Designing a nanobody against an AsnC family transcriptional regulator

The target, an AsnC family transcriptional regulator or one domain of it, has the sequence MDETDYKIIDFLREDSRETNMEIARKLNVSEGTIRKRIMNLVNSGIIRKFTIETSLSIEGIVLIELDSRQASNTLKTLKSLYSDIYEFSGSIDVAVRISKNTIEELNMEVDKIRDLKGVVNTDTMVRLK

The binder, a nanobody, starts as QVQLVESGGGSAQPGGSLRLSCAVSGSGFITLSMGWFRQAPGKQRELVARIYSSSGSTNYADSVKGRFTISRDNGWNTVYLQSNSLKPEDSAVYYCNVGAFNLKLLRLRDYWGQGTQVTVSS

The two are predicted to dock like this:
């Protein structure tokens, strides 16, 4: 990744609907250059997804304790299901950020995590603001 | 505080029945789901059945479908597992699990019972 790629990411963080031509104009490069760079960022996995933020969502940080004998297998499964996943050293093994429309829907998703083999316990911090 | 009290475990013959109960008590929380897990010696803990408070929908492990029924009282204070046509492979420690939003801590937490033994003779 170079400086142009970081600037493209910054623009998309501010407005993910910004067109390739608008970004190209701001960076004084061709629209084709921007299109190709964004395609490469997506194909390499640097840009994982395009999404929205809404005031209507309930966000949770799911803190997960894993069984040490199963941890690598369970972590692989969690990484296949969630892009917003964070690994830790310490008493908490993994955190996953999840957004849903209601606390009930968030709990349903947490239950799916609990149902995975090797998940010992979950504790979800619910974002207030 | 959330407190879980399990009852109804014990011994059964093959083909028999047991009814497990879990009383949920305390204040300062909203119950979102209730369920039962089990763990046999040398095996991982597995979901048996779950019921969701908002929809009333249920989910069962394939191994117990048609034999076990999860239910709750109208107040969502007690969850039941009616376990029919019991088999030796149903022998395990059964754990009550509740998913609840704790209003004092502002956390969505899992709460676990101490477990009750179910033994089906071979």

Residues are numbered sequentially along each chain, not by an antibody convention. The site on the target comprises a helix, running from hydrophobic I103 past N107 to charged D111, R114 and D115, and a strand from V120 to V126 that leads on to L128. However plausible they look, all structures and binding effects here are computed rather than measured.

The first variant replaces L with Y at binder positions 32 and 106. L32, in CDR1, rests on the target's I103, E104 and N107, and the binder's L106, in CDR3, on L128. The complex is predicted to be tighter than with the starting design, and both replacements are kept. Y32 has the same partners, while Y106 also reaches the target's V126, so broader coverage of the strand may contribute.

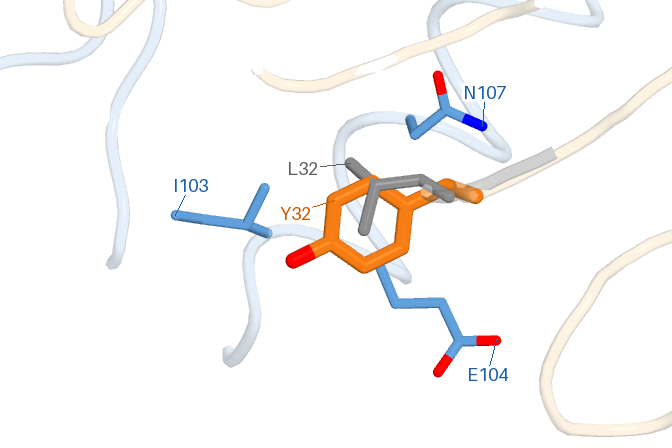
L to Y at 32 beside I103, E104 and N107, with the old side chain gray, the new one orange and target residues blue. In every panel, a dashed line is a polar contact in that particular model; only those that persist from model to model count as bonds in the text.

Next come F to L at position 101 and Y to R at 106. F101 lies against the target's I103 and V126, and Y106 against V126 and L128. Against the best design so far, the computed outcome is strongly negative. R106 makes a backbone hydrogen bond to V126, but L101 loses I103 and only grazes V126. Removing both rings probably leaves this hydrophobic patch poorly covered.

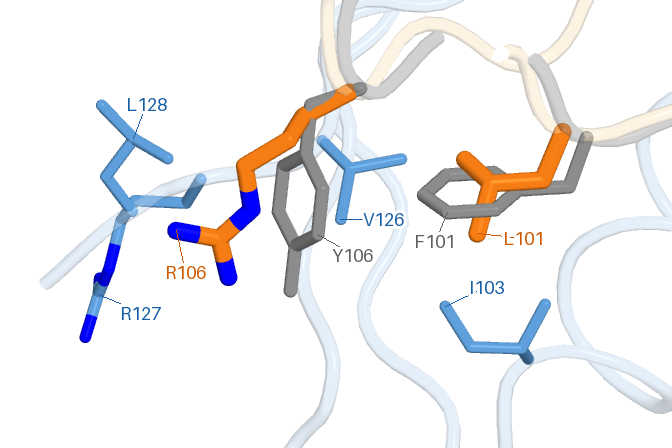
F to L at 101 and Y to R at 106, with target I103, V126, R127 and L128.

Another variant combines F to S at 101 with R to F at 109, where the arginine forms a salt bridge with the target's D123. Of the two designs, the best so far is predicted to bind far better. The variant finds no reliable placement, plausibly because it gives up both a hydrophobic contact and a charge pair.

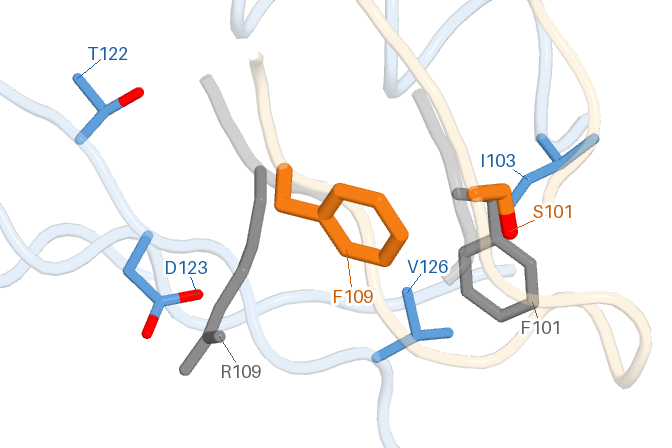
F to S at 101 and R to F at 109, with target I103, D123 and V126.

S to D at 55, a CDR2 residue that skims the target's E104, is paired with F to W at 101, on the hydrophobic patch. The result is expected to be a poorer binder. D55 makes no lasting contact. W101 keeps both partners, but the binder's Y32 loses I103 and E104, perhaps displaced by the larger ring.

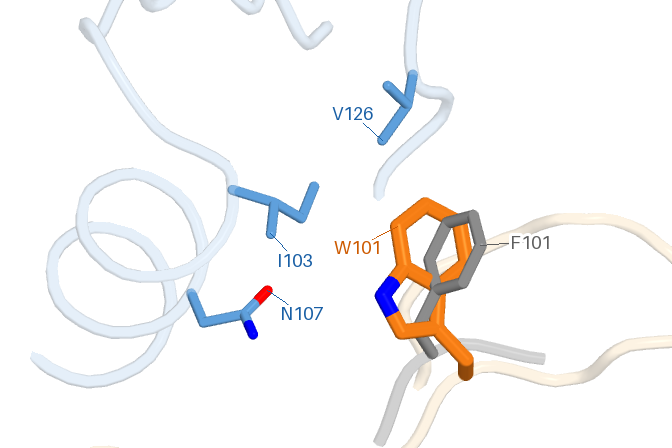
F to W at 101, with target I103, N107 and V126.

F to N at 101 comes with L to I at 108. The binder's L108 sits between helix and strand, touching the target's I103, L106, N107 and T124. This complex is modelled as looser than with the best design so far. I108 retains a backbone hydrogen bond to T124 and N101 bonds to the target's N107, but binder residues 32, 101 and 108 all leave I103. New polar contacts apparently do not make up for that.

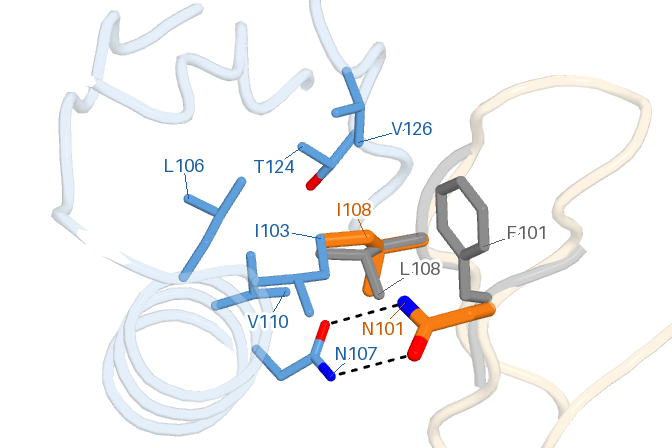
F to N at 101 and L to I at 108, with target I103, L106, N107, T124 and V126.

The following variant has S to N at 53 and S to Y at 55, where both serines brush the target's E104. The computed effect on binding is flat, and neither is kept. N53 remains marginal and Y55 finds no stable partner, as suits positions at the rim.

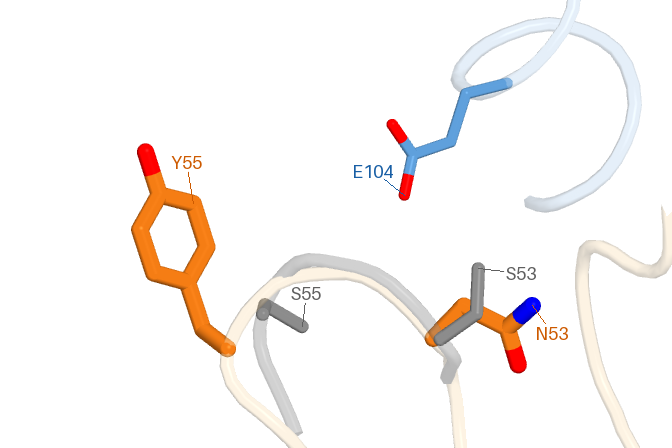
S to N at 53 and S to Y at 55, near target E104.

S to G at 33 accompanies N to H at 97. S33 hydrogen-bonds to the target's N107 and D111, while N97 only just reaches R114. Neither design is predicted to bind clearly better, so the best design so far stands. G33 gives up both bonds, but H97 bonds to R114 and the binder's Y52 to D111, which may compensate.

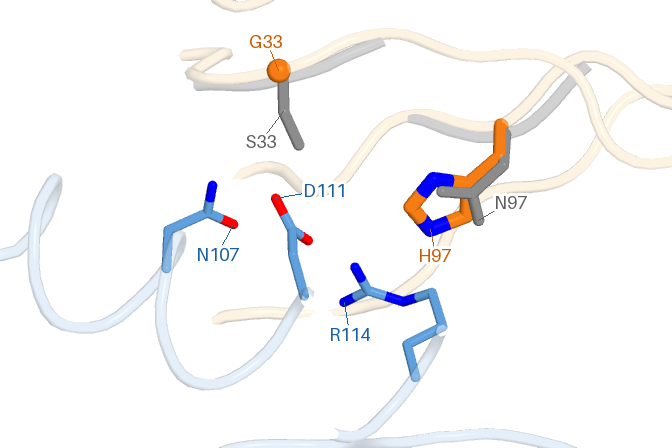
S to G at 33 and N to H at 97, with target N107, D111 and R114.

Y to L at 32, on the target's helix, is joined by R to W at 107, where the binder's arginine pairs with the target's D123 and lies on M125. This is predicted to be a much poorer binder. L32 keeps the same partners, whereas W107 hardly meets the strand, making the lost salt bridge the stronger suspect.

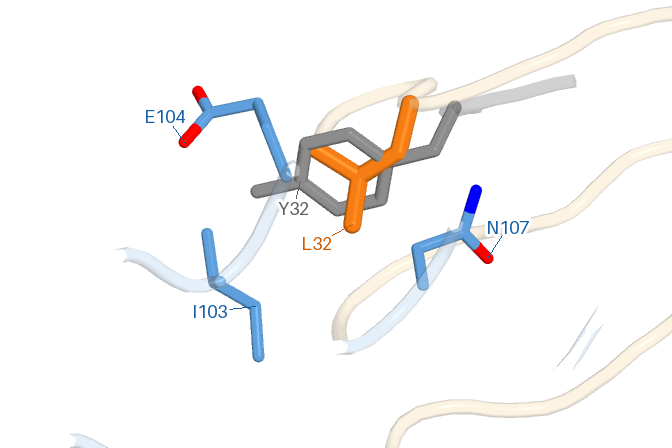
Y to L at 32, with target I103, E104 and N107.

Y to K at 32 and F to L at 101 change two rings that both touch the target's I103. The predicted complex is far looser and has no dependable geometry. A charged lysine and a smaller leucine may shield I103 poorly.

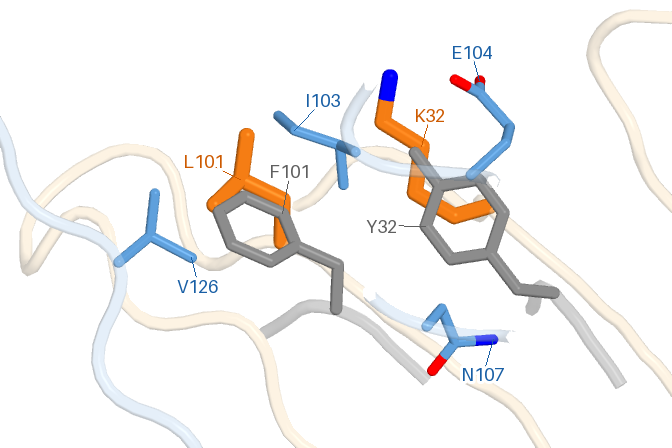
Y to K at 32 and F to L at 101, with target I103, E104, N107 and V126.

Next are S to R at 33 and S to K at 54, serines that hydrogen-bond to the target's N107 and D111, and to E104, respectively. The computed outcome is sharply negative, with no trustworthy pose. Positive charges might seem suited to these acidic neighbors, but the long side chains may lack room.

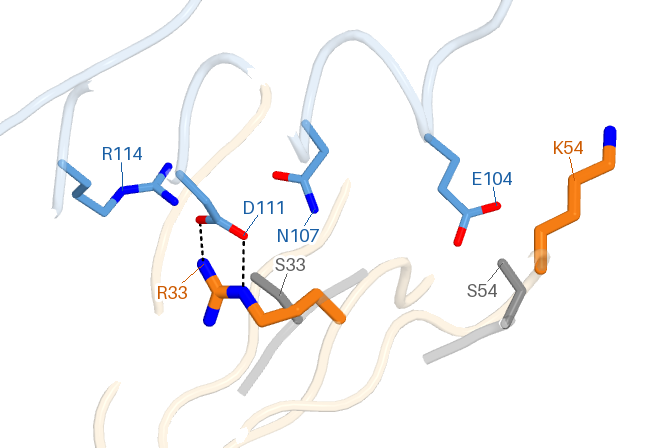
S to R at 33 and S to K at 54, with target E104, N107 and D111.

Y to L at 32, beside the target's I103, returns with D to F at 110. D110, in CDR3, forms a salt bridge with the target's R114 and hydrogen bonds with T122. The variant is the better predicted binder and becomes the best design so far. L32 touches I103 and N107, F110 lies on the target's V110, D111 and R114, and the binder's Y106 gains a backbone bond to V126. Removing a negative charge near D111 may outweigh the lost salt bridge, though neither replacement is tested alone.

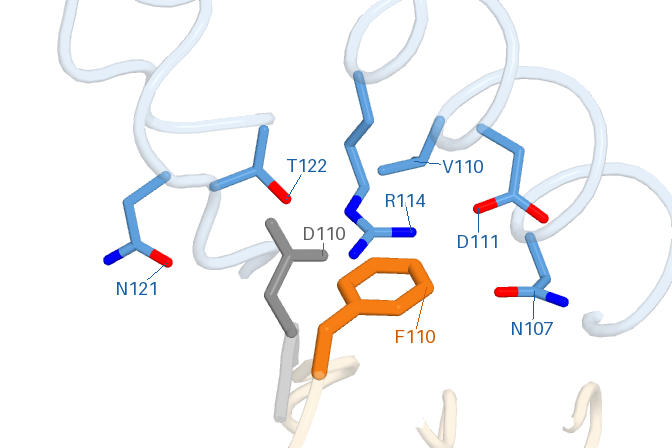
D to F at 110, with target V110, D111, R114 and T122.

R to Y at 50 is combined with S to T at 55. R50, in CDR2, forms salt bridges with the target's D111 and D115, while S55 grazes M108. The variant is predicted to bind less well. T55 has no persistent contact, and Y50 bonds to R114 instead. Two salt bridges seem worth more than relief from the like charge of R114.

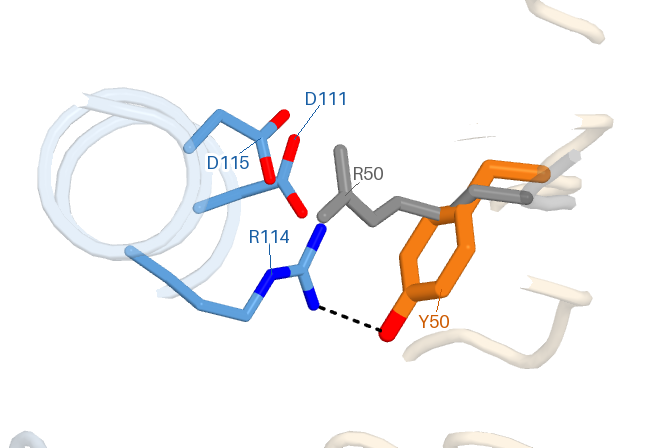
R to Y at 50, with target D111, R114 and D115.

Y to F at 52 and N to F at 97 follow. Y52 rests on the target's M108 and hydrogen-bonds to D111, and N97 now bonds to R114. The complex is expected to be much looser. F52 keeps its packing, but both bonds vanish and F97 scarcely reaches D111. Nonpolar rings may suit this charged stretch poorly, though the contacts do not fully explain so large a drop.

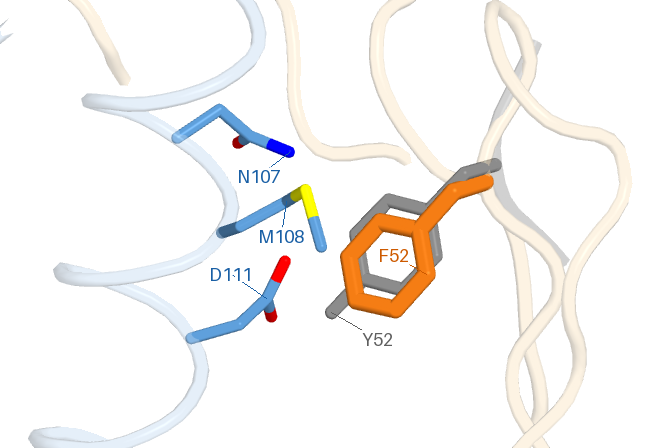
Y to F at 52, with target N107, M108 and D111.

F to L at 101 and R to Y at 109 alter the contacts with the target's I103 and V126 and with D123. The computed effect is heavily negative, and no convincing complex emerges. As before, changing this ring and this salt bridge together leaves their shares unresolved.

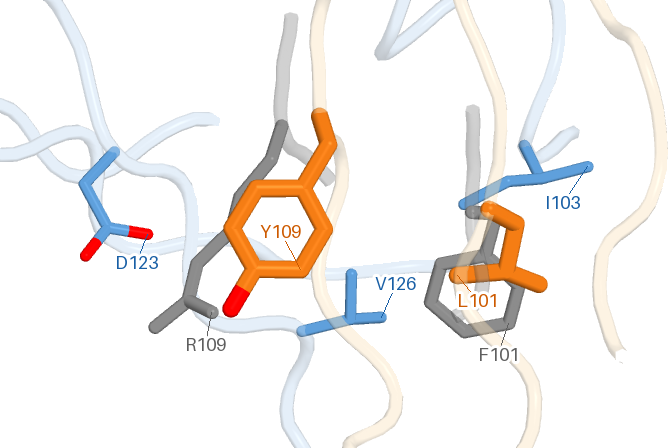
F to L at 101 and R to Y at 109, with target I103, D123 and V126.

Another variant carries G to S at 99 and F to G at 110. G99 lightly touches the target's N107, and F110 covers V110, D111 and R114. Prediction favors the variant over the best design so far, and both replacements are carried forward. S99 hydrogen-bonds to N107, G110 makes only glancing contacts, and the binder's S33 and R45 regain bonds to the target's D111 and V120. The ring at 110 appears dispensable, at least alongside S99.

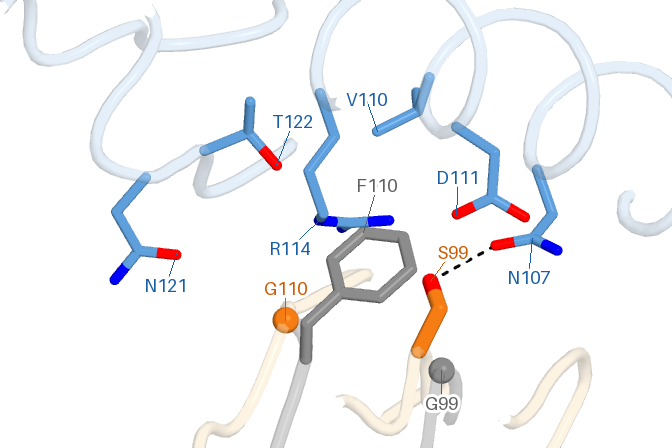
G to S at 99 and F to G at 110, with target N107, V110, D111 and R114.

Y to W at 52, against the target's M108, is paired with Y to D at 106, against V126, R127 and L128. This is predicted to be a far weaker binder, with no settled pose. Tryptophan may crowd the helix, and aspartate is a poor match for valine and leucine.

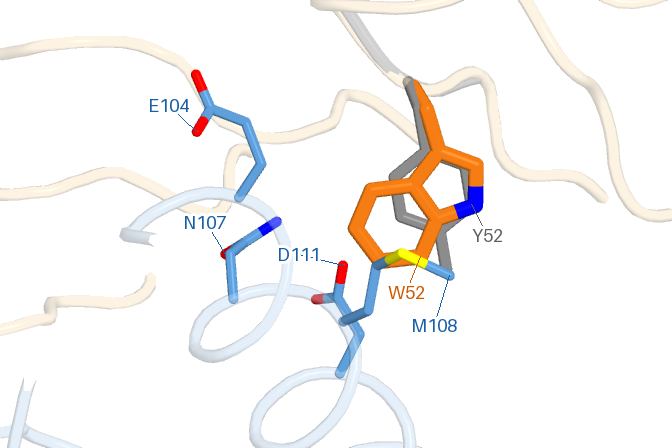
Y to W at 52, laid onto the earlier design's pose, with target N107, M108 and D111.

S to P at 99 comes with R to L at 107. The serine bonds to the target's N107 and the arginine pairs with D123. The modelled complex is looser than with the best design so far. P99 touches R114, L107 only skims the strand, and the binder's L108 loses the target's L106 and V110. Losing both polar links may unseat CDR3.

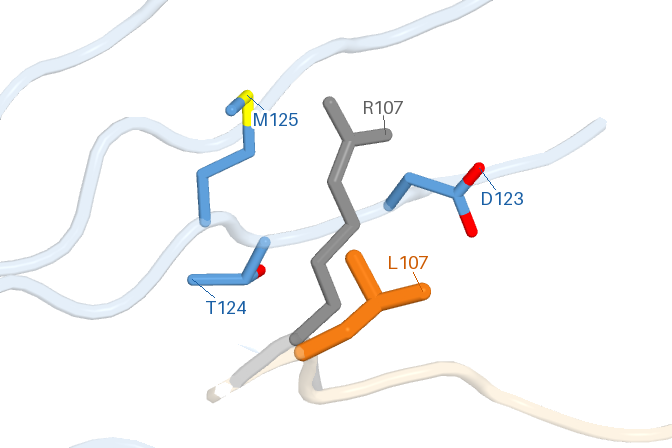
R to L at 107, with target D123, T124 and M125.

S to Y at 33 and Y to R at 106 replace the partner of the target's N107 and D111 and the ring over V126 to L128. The computed outcome is strongly negative, and the binder cannot be placed with confidence. Bulk at 33 and charge at 106 are both plausible causes.

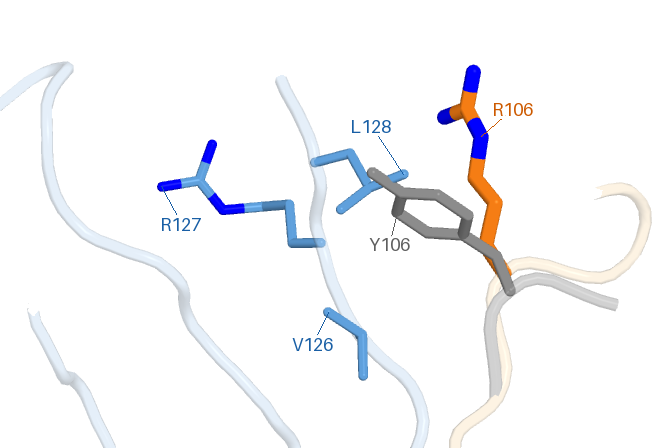
Y to R at 106, with target V126, R127 and L128.

The best design overall has L to Y at 106, G to S at 99 and D to G at 110, with position 32 back to leucine. It is predicted to bind far better than the start, through a confidently modelled interface, and reads QVQLVESGGGSAQPGGSLRLSCAVSGSGFITLSMGWFRQAPGKQRELVARIYSSSGSTNYADSVKGRFTISRDNGWNTVYLQSNSLKPEDSAVYYCNVSAFNLKLYRLRGYWGQGTQVTVSS

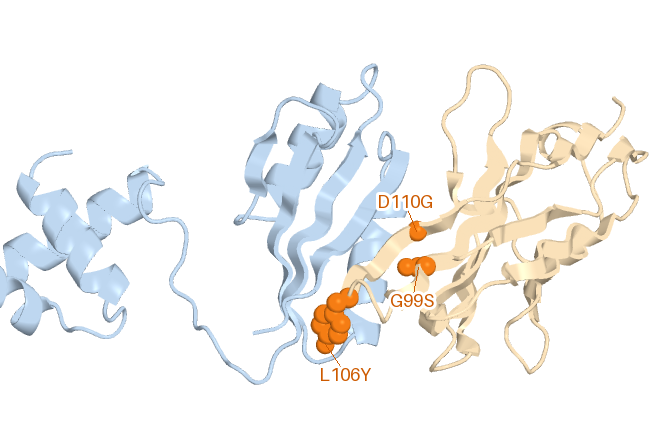
The final complex, target pale blue and binder pale orange, with side chains that differ from the start as orange spheres.

The predictions favor a binder that covers the target's hydrophobic surface, with phenylalanine at 101 over I103 and V126, tyrosine at 106 over V126 to L128, and leucine at 108 between helix and strand. Leucine or tyrosine serves at 32. They also favor arginines at 50, facing the target's D111 and D115, and at 107 and 109, facing D123. Small serines at 33 and 99 suit the target's N107, and tyrosine at 52 suits M108, while 53 and 55 seem to matter little.

Since replacements come in pairs, each preference is an inference. The predictions argue against replacing F101, removing those arginines, adding bulk at 33 or placing charge at 106. At 110 they favor leaving out the aspartate, even though it can pair with the target's R114.